Researcher: How does an antibody grip a surface where acidic side chains, which favor water or polar partners, lie among aromatic rings that favor burial? That is the problem posed by ArdA, a bacterial antirestriction protein.

The target sequence is: MSQYNFNLALPTKNFDIQIDVAGCYGYFEHTHYGDECGGGLWFDKTENGDLQLTDYDGVFSLPREVCDALSLHGFVVDSIYYPD

The starting Fv, numbered sequentially along each chain, is: VH: QVQLPESGPRLVKPSETLSLTCSVSGESVSNPNSIWTWIRQHPGKGLEWIGNIYALGHPVYSPSLKTRLTISIDTSKNQFYLRLNSATAADTAVYYCARRYYRREEGERGFFIMDVWGQGTTVTVSS VL: DIVMTQSPLSLPVTPGEPASISCRSSQSLLDNDGNNYLDWYLQKPGQSPQLLIYLASNRFSGVPDRFSGSGSGTYFTLKISRVEAEDVGVYYCMQSLQRPYTFGQGTKVEIK

This is the structural model for those sequences.
């Protein structure tokens, strides 16, 4: 078992977010509605070594709370992924 | 070459659990770009998305089936599974496993395609 | 749920002639990224479905160039410029914009 597990849980009010940093992907879902409001997150590693969001699925619009949590924790989230 | 054979009992009695296995070859079920999917097709009808499971092990279900449905993954066997409780005649269908795959070219946004399908397995729910 | 409606449901064709299948969605499939989340599948007799077109207009690898997809928003078209005998089967459109992912009811193409 690896001692360096990069599976991160990002605390938010309404969403459970898990990121596999080594695998460059994650998953989110609403704490109350579960998978009915949730989906996958995919990332690339930038030249600086940061993870940049490249897509999501499962929802029409990525919730702002999810976008904010990712940005707060050092993930790069382009404005096109933010809801209006 | 990725292949997705489905297997399981072909006859299921009403009220019992319909259980199917998709055996994945040519790729790890843990591949983060792969979303392992169940689709069914009723006799003489079109296709119905049932649900899928992400590489982190999170299942997502069609709302119409959610209360009866479990999708799970076993990385040691390289398989994923469908369980549908309380089967009725309405669950008689051909069941397909499929791969919904994340693709991205450098410098572009990613997208998803359902590019690999199993051959399908017929399940009949009848006394 | 997004309802997908195909027309026609049955399409007898003469080999060598063009064919056209339409698909209408109950809401726009155009996302903020400029893509339409509409795919086309062919299910040949006795086979599982196979991907033909993704994101409304992109041919999947190995799909002949006689197949083309077009459209945006709520109305989409699959065209076969010259139908061949191997093109028989049931064609499905599918939206992947939001769950549950939904298919059209299918268009059966057969040689007349």
């Amino acid at each position: 078992m690896s001692q360096y597990n990069f599976n991160l849980a990002l605390p938010t009010k309404n969403f459970d977010i898990q990121i596999d940093v080594a695998g460059c992907y994650g998953y989110f879902e609403h704490t109350h509605y579960g998978d009915e409001c949730g989906g996958g997150l995919w990332f690339d590693k930038t030249e600086n070594g940061d993870l940049q969001l490249t897509d999501y699925d499962g929802v029409f619009s990525l919730p702002r709370e999810v976008c904010d949590a990712l940005s707060l924790h050092g993930f790069v989230v382009d404005s096109i992924y933010y809801p209006d | 070459q990725v292949q997705l054979p489905e297997s399981g009992p072909r006859l299921v009695k009403p009220s019992e659990t319909l259980s199917l296995t998709c055996s994945v070859s040519g790729e790890s079920v843990s591949n983060p770009n792969s979303i392992w999917t169940w689709i069914r097709q009723h006799p003489g009808k079109g296709l119905e998305w049932i649900g899928n499971i992400y590489a982190l092990g999170h299942p997502v279900y069609s709302p119409s089936l959610k209360t009866r449905l479990t999708i799970s993954i076993d990385t040691s066997k390289n398989q994923f599974y469908l369980r549908l409780n309380s089967a009725t005649a309405a669950d008689t269908a051909v069941y397909y496993c499929a791969r919904r795959y994340y693709r991205r070219e450098e410098g572009e946004r990613g997208f998803f395609i359902m590019d690999v399908w199993g051959q399908g397995t017929t399940v009949t729910v009848s006394s | 749920d997004i309802v997908m409606t195909q027309s026609p449901l049955s399409l007898p064709v003469t080999p060598g002639e063009p064919a056209s299948i339409s698909c209408r969605s109950s809401q726009s499939l155009l996302d903020n990224d400029g893509n339409n989340y509409l795919d086309w599948y062919l299910q040949k007799p006795g086979q599982s479905p196979q991907l033909l077109i993704y994101l409304a207009s992109n041919r999947f690898s190995g799909v002949p160039d006689r197949f083309s997809g077009s459209g945006s928003g709520t109305y989409f078209t699959l065209k076969i410029s010259r139908v061949e005998a191997e093109d028989v089967g049931v064609y499905y459109c599918m939206q992947s914009l939001q769950r549950p992912y939904t298919f059209g009811q299918g268009t059966k193409v057969e040689i007349k």

Modeller: Every structure and binding verdict here comes from computation rather than experiment. Each step is made on, and compared with, the incumbent, the best design so far.

Researcher: Heavy-chain His58 rests against target Tyr27. What would you anticipate from His58Phe?

Modeller: A predicted decline. Phenylalanine still meets Tyr27, so histidine's polar ring may offer something beyond packing.

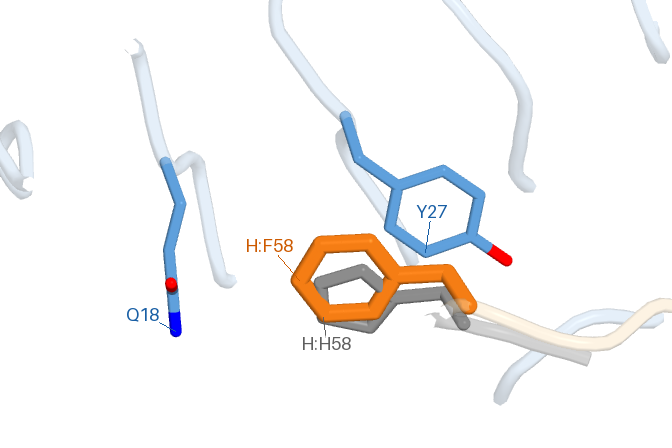
Heavy-chain His58Phe near target Gln18 and Tyr27, with the old side chain gray, the new one orange and target residues blue. The close-ups each come from a single predicted structure, whose polar contacts are dashed; the description keeps to bonds found in a majority of the models.

Researcher: Suppose we combine heavy-chain Pro32Leu and Arg100Lys with light-chain Tyr101His. The proline touches target Tyr25 and hydrogen-bonds through its backbone to Trp42, the arginine salt-bridges target Asp57, and the tyrosine grazes Asp57 and Gly58. An upgrade?

Modeller: No, a large predicted downgrade, with no reliable bound arrangement. The three effects cannot be separated here.

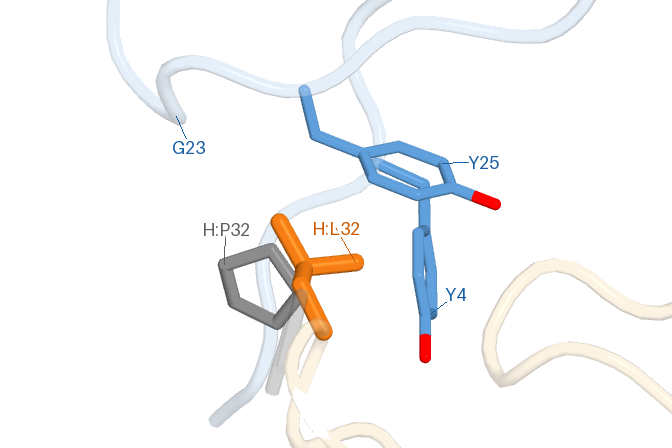
Heavy-chain Pro32Leu near target Tyr4, Gly23 and Tyr25.

Researcher: Heavy-chain Tyr102 lies against target Trp42 and Asp55 and hydrogen-bonds to Thr54. Would Tyr102Asn make the binder better?

Modeller: Probably not; predicted binding is worse. Asparagine hydrogen-bonds to Asp55 but gives up Trp42 and Thr54, suggesting that it is too small to cover this patch.

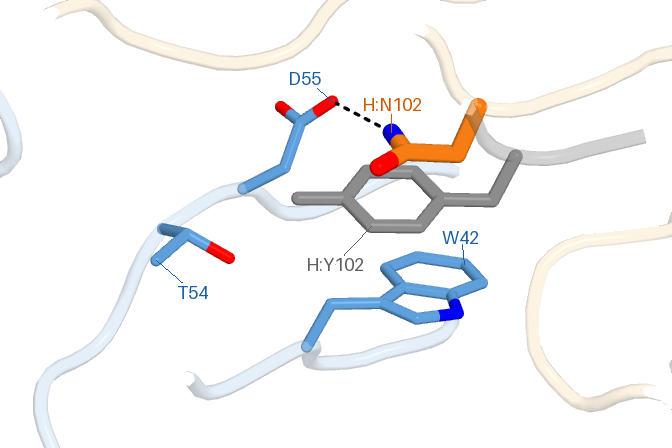
Heavy-chain Tyr102Asn near target Trp42, Thr54 and Asp55.

Researcher: Heavy-chain Leu56 contacts target Tyr25 and Gly26, while heavy-chain Arg109 touches target Tyr81 and salt-bridges Asp55. Are heavy-chain Leu56Phe, Tyr102Arg and Arg109Lys together expected to enhance or reduce affinity?

Modeller: Neither is expected, so the incumbent stays. Phe56 reaches target Tyr4, Phe6, Tyr25 and Tyr27. Arg102 keeps the tyrosine's contacts and adds a salt bridge to target Asp55, while Lys109 loses that bridge and rests on target Tyr56 and Tyr81. Gains and losses may cancel.

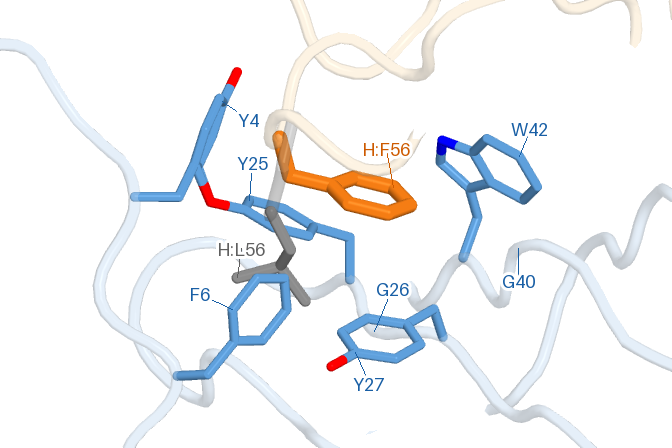
Heavy-chain Leu56Phe near target Tyr4, Phe6, Tyr25 and Tyr27.

Researcher: Light-chain Tyr101 only brushes target Asp57 and Gly58. Will ArdA be held less tightly after Tyr101Lys?

Modeller: Yes, less tightly in the prediction, despite a new salt bridge to Asp57. Stripping water from lysine may cost more than the pairing returns.

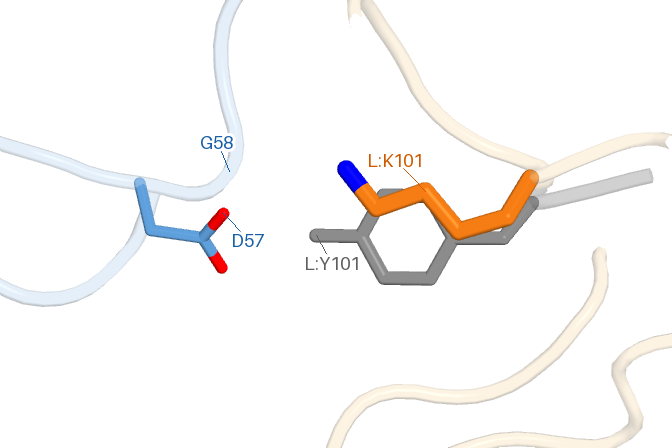
Light-chain Tyr101Lys near target Asp57 and Gly58.

Researcher: Consider heavy-chain Asn33Val and Arg109Thr. The asparagine skims target Trp42, and the arginine engages target Asp55 and Tyr81. Worth it?

Modeller: Probably not; binding is predicted to fall. Valine remains marginal, and threonine only grazes target Thr54. Losing the long side chain's reach is a plausible cause, though neither substitution is isolated.

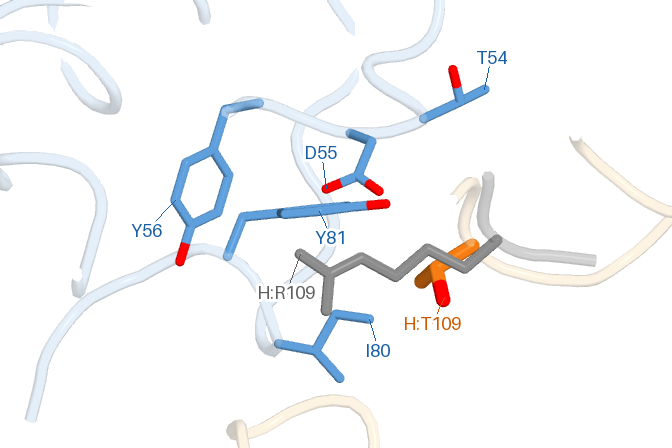
Heavy-chain Arg109Thr near target Thr54, Asp55 and Tyr81.

Researcher: What would you anticipate from heavy-chain Pro32Ser and Arg100Ser, replacing the proline at target Tyr25 and Trp42 and the arginine at target Asp57?

Modeller: A steep predicted decline, without a convincing pose. Proline may hold its loop in shape, but both steps that replace it also change Arg100.

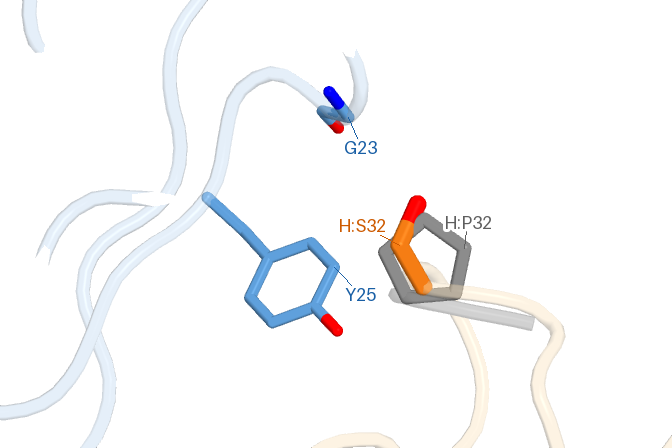
Heavy-chain Pro32Ser, laid onto the incumbent's pose, near target Gly23 and Tyr25.

Researcher: Suppose heavy-chain Leu56Asn alone replaces the leucine against target Tyr25 and Gly26. Is that an upgrade?

Modeller: No, a severe predicted downgrade, and the antibody's placement becomes uncertain. Asparagine is similar in size but polar, so this aromatic patch probably needs a hydrophobic partner.

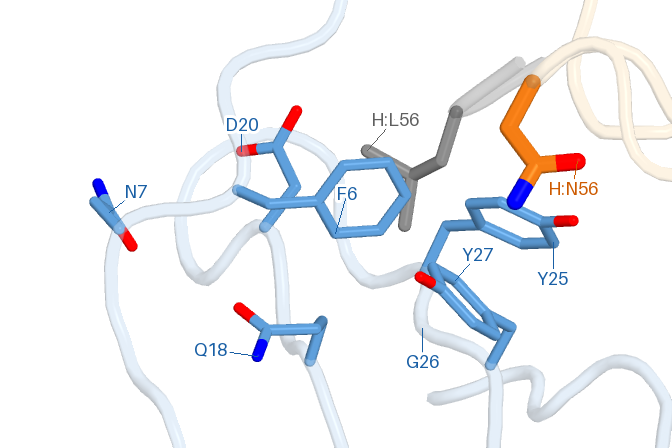
Heavy-chain Leu56Asn near target Tyr25, Gly26 and Tyr27.

Researcher: Heavy-chain Ser30 grazes target Tyr25. Heavy-chain Tyr54 nestles among target Tyr27, Gly39, Gly40 and Trp42 and hydrogen-bonds to Asp57. Would Ser30Leu with Tyr54Asn be better?

Modeller: Probably not; the computed result is far worse, with no dependable pose. Glycines let a ring approach the backbone closely, so losing tyrosine is the likelier cause, although Ser30Leu may contribute.

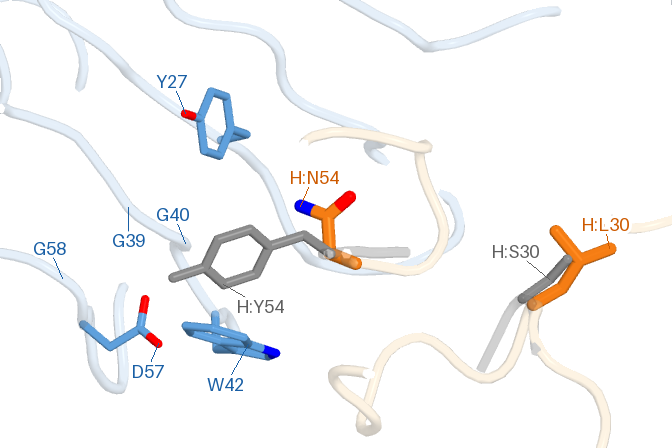
Heavy-chain Tyr54Asn and Ser30Leu, laid onto the incumbent's pose, with target Tyr27, Trp42 and Asp57.

Researcher: Take heavy-chain Tyr61Phe, Arg100His and Phe111Met. The tyrosine's backbone bonds to target Asp35, the arginine pairs with target Asp57, and the phenylalanine brushes target Asp55. Enhancing or reducing?

Modeller: Expected to be enhancing, and all three enter the incumbent. Phe61 keeps the backbone bond, and heavy-chain Val60 now touches Asp35. His100 and Met111 make no steady contact, and heavy-chain Arg109 loses its salt bridge. These contacts do not readily explain the gain. Still, Arg100 appears replaceable, which casts suspicion on the earlier Pro32 substitutions.

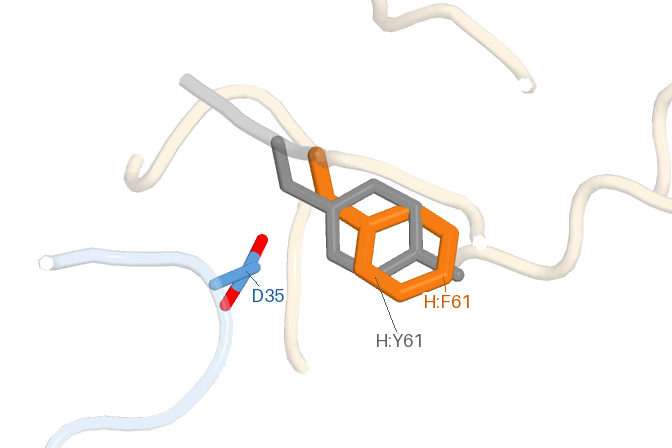
Heavy-chain Tyr61Phe near target Asp35.

Researcher: Heavy-chain Ala55 and Leu56 both lean on target Tyr25. Will binding be looser after Ala55Tyr and Leu56Trp?

Modeller: Yes, it is predicted to be much looser, with no trustworthy docking. Two enlarged neighbors probably crowd the site, even though phenylalanine at 56 is tolerated in another combination.

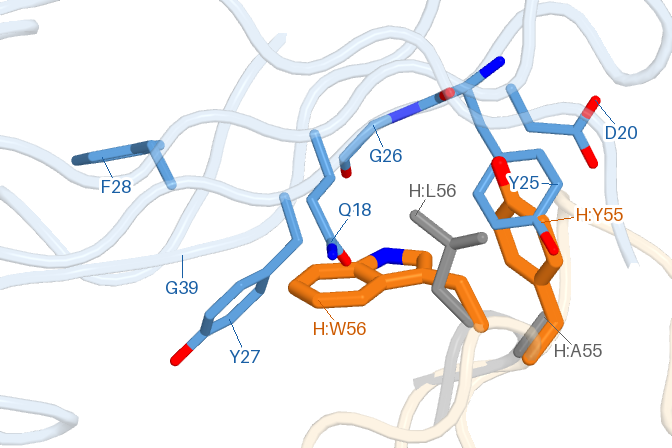
Heavy-chain Leu56Trp and Ala55Tyr, laid onto the incumbent's pose, near target Tyr25, Gly26 and Tyr27.

Researcher: How about heavy-chain Tyr102His with light-chain Asn32Arg? The tyrosine contacts target Trp42, Thr54 and Asp55, and the asparagine skims target Phe60 and Ser61. Worth it?

Modeller: Probably, yes. A gain is predicted, and both are carried forward. His102 retains the packing against Trp42 and Asp55 and hydrogen-bonds to Asp55, as does the backbone of heavy-chain Gly110. Arg32 bonds to the backbone of target Ile80. The compact polar ring, the longer reach, or both could be responsible.

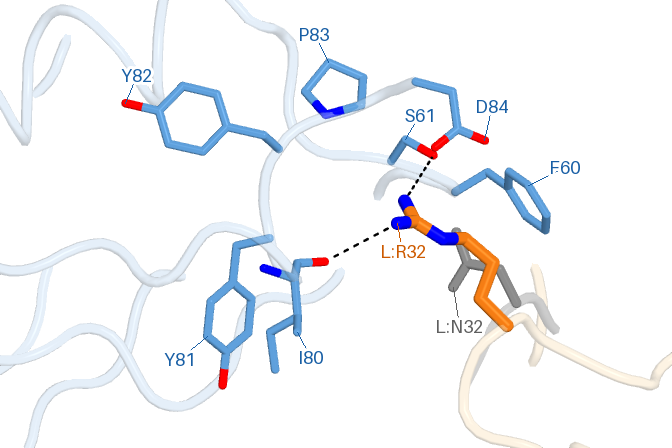
Light-chain Asn32Arg near target Phe60, Ser61 and Ile80.

Researcher: What would you anticipate from heavy-chain Pro59Phe, Val60Gly and Gly110Asp? The proline grazes target Tyr27 and Asp35, the valine rests on Asp35, and the glycine's backbone bonds to target Asp55.

Modeller: A large predicted decline, leaving no well-defined complex. The first two could disturb their loop, and the new aspartate could repel Asp55, but their shares are unknown.

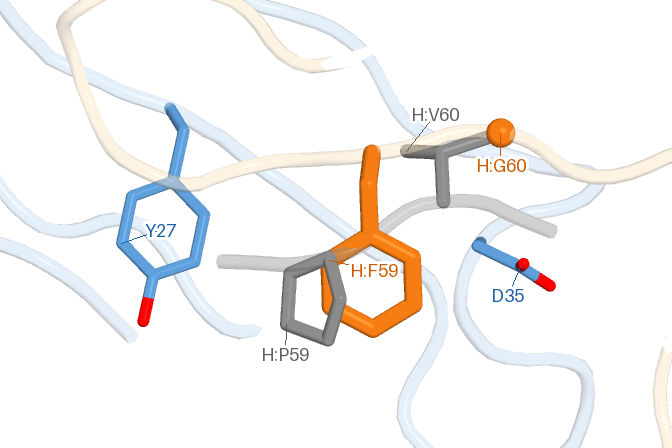
Heavy-chain Val60Gly and Pro59Phe near target Tyr27 and Asp35.

Researcher: Heavy-chain Arg103 has no lasting contact with ArdA. Would Arg103Val be an upgrade?

Modeller: No, the prediction is more of a wash, and the incumbent stays. Valine makes no steady contact either. Elsewhere, heavy-chain Leu56 gains target Gln18, while light-chain Arg32 loses its bond to target Ile80.

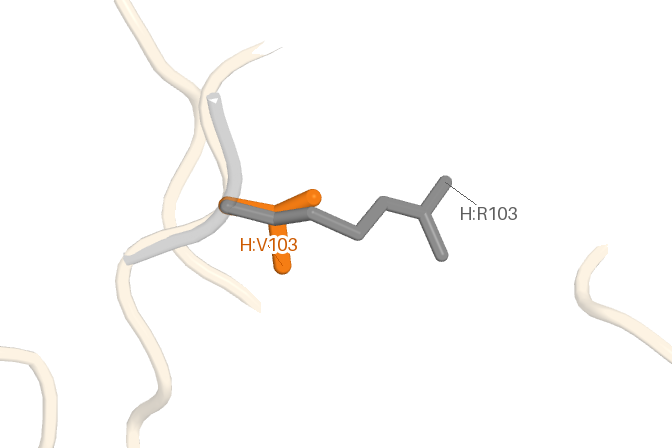
Heavy-chain Arg103Val, with no target residue close enough to draw.

Researcher: Light-chain Asn35 also lacks a steady target contact. Would Asn35Asp make the binder better?

Modeller: Probably, yes; predicted binding improves, and the substitution is kept. The aspartate does not engage ArdA, though heavy-chain Leu56 gains target Gln18. That contact also appears in the neutral Arg103Val step, so the gain remains unexplained.

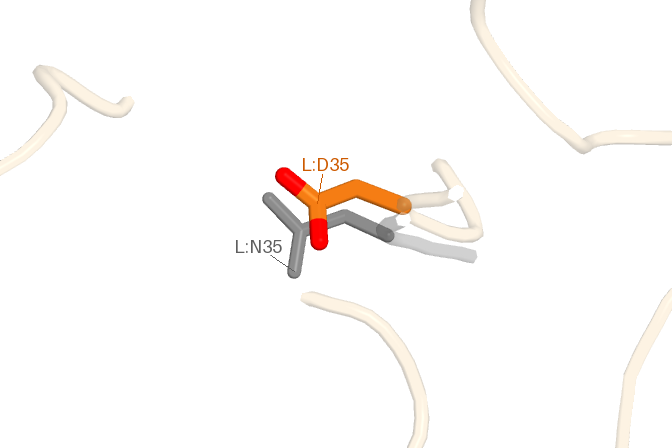
Light-chain Asn35Asp, with no target residue close enough to draw.

Researcher: Which design comes out best overall?

Modeller: The one carrying heavy-chain Tyr61Phe, Arg100His, Tyr102His and Phe111Met with light-chain Asn32Arg and Asn35Asp. It is predicted to bind far better than the start, with a confidently modelled interface.

Its sequence is: VH: QVQLPESGPRLVKPSETLSLTCSVSGESVSNPNSIWTWIRQHPGKGLEWIGNIYALGHPVFSPSLKTRLTISIDTSKNQFYLRLNSATAADTAVYYCARHYHRREEGERGMFIMDVWGQGTTVTVSS VL: DIVMTQSPLSLPVTPGEPASISCRSSQSLLDRDGDNYLDWYLQKPGQSPQLLIYLASNRFSGVPDRFSGSGSGTYFTLKISRVEAEDVGVYYCMQSLQRPYTFGQGTKVEIK

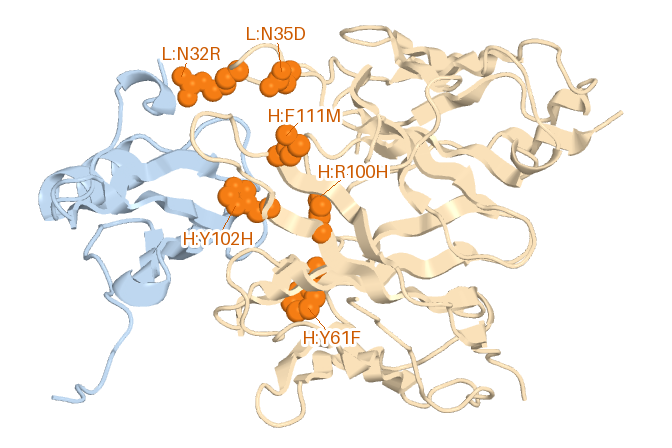
The final complex, with the target pale blue, the binder pale orange and side chains that differ from the start as orange spheres.

Researcher: What does this target want from a binder?

Modeller: The predictions favor close packing over target Tyr25, Tyr27 and Trp42. On the heavy chain, that means keeping Pro32, Tyr54 and His58, a small residue at 55, a moderately sized hydrophobic one at 56, and a side chain at 102 that both covers Trp42 and hydrogen-bonds. Heavy-chain Ile35 and Phe112 also cover Trp42, though neither is varied.

Around that core, the modelled interface uses long basic side chains. Heavy-chain Lys66 pairs with target Asp35 and Glu36, heavy-chain Arg104 with target Asp44 and Asp55, and light-chain Arg99 with target Asp57. Light-chain Arg32 bonds to the target backbone from Ile80 to Tyr82.

The predictions disfavor trading core packing for small polar residues, enlarging heavy-chain 55 and 56 together, and assuming that another salt bridge must help on an acidic target.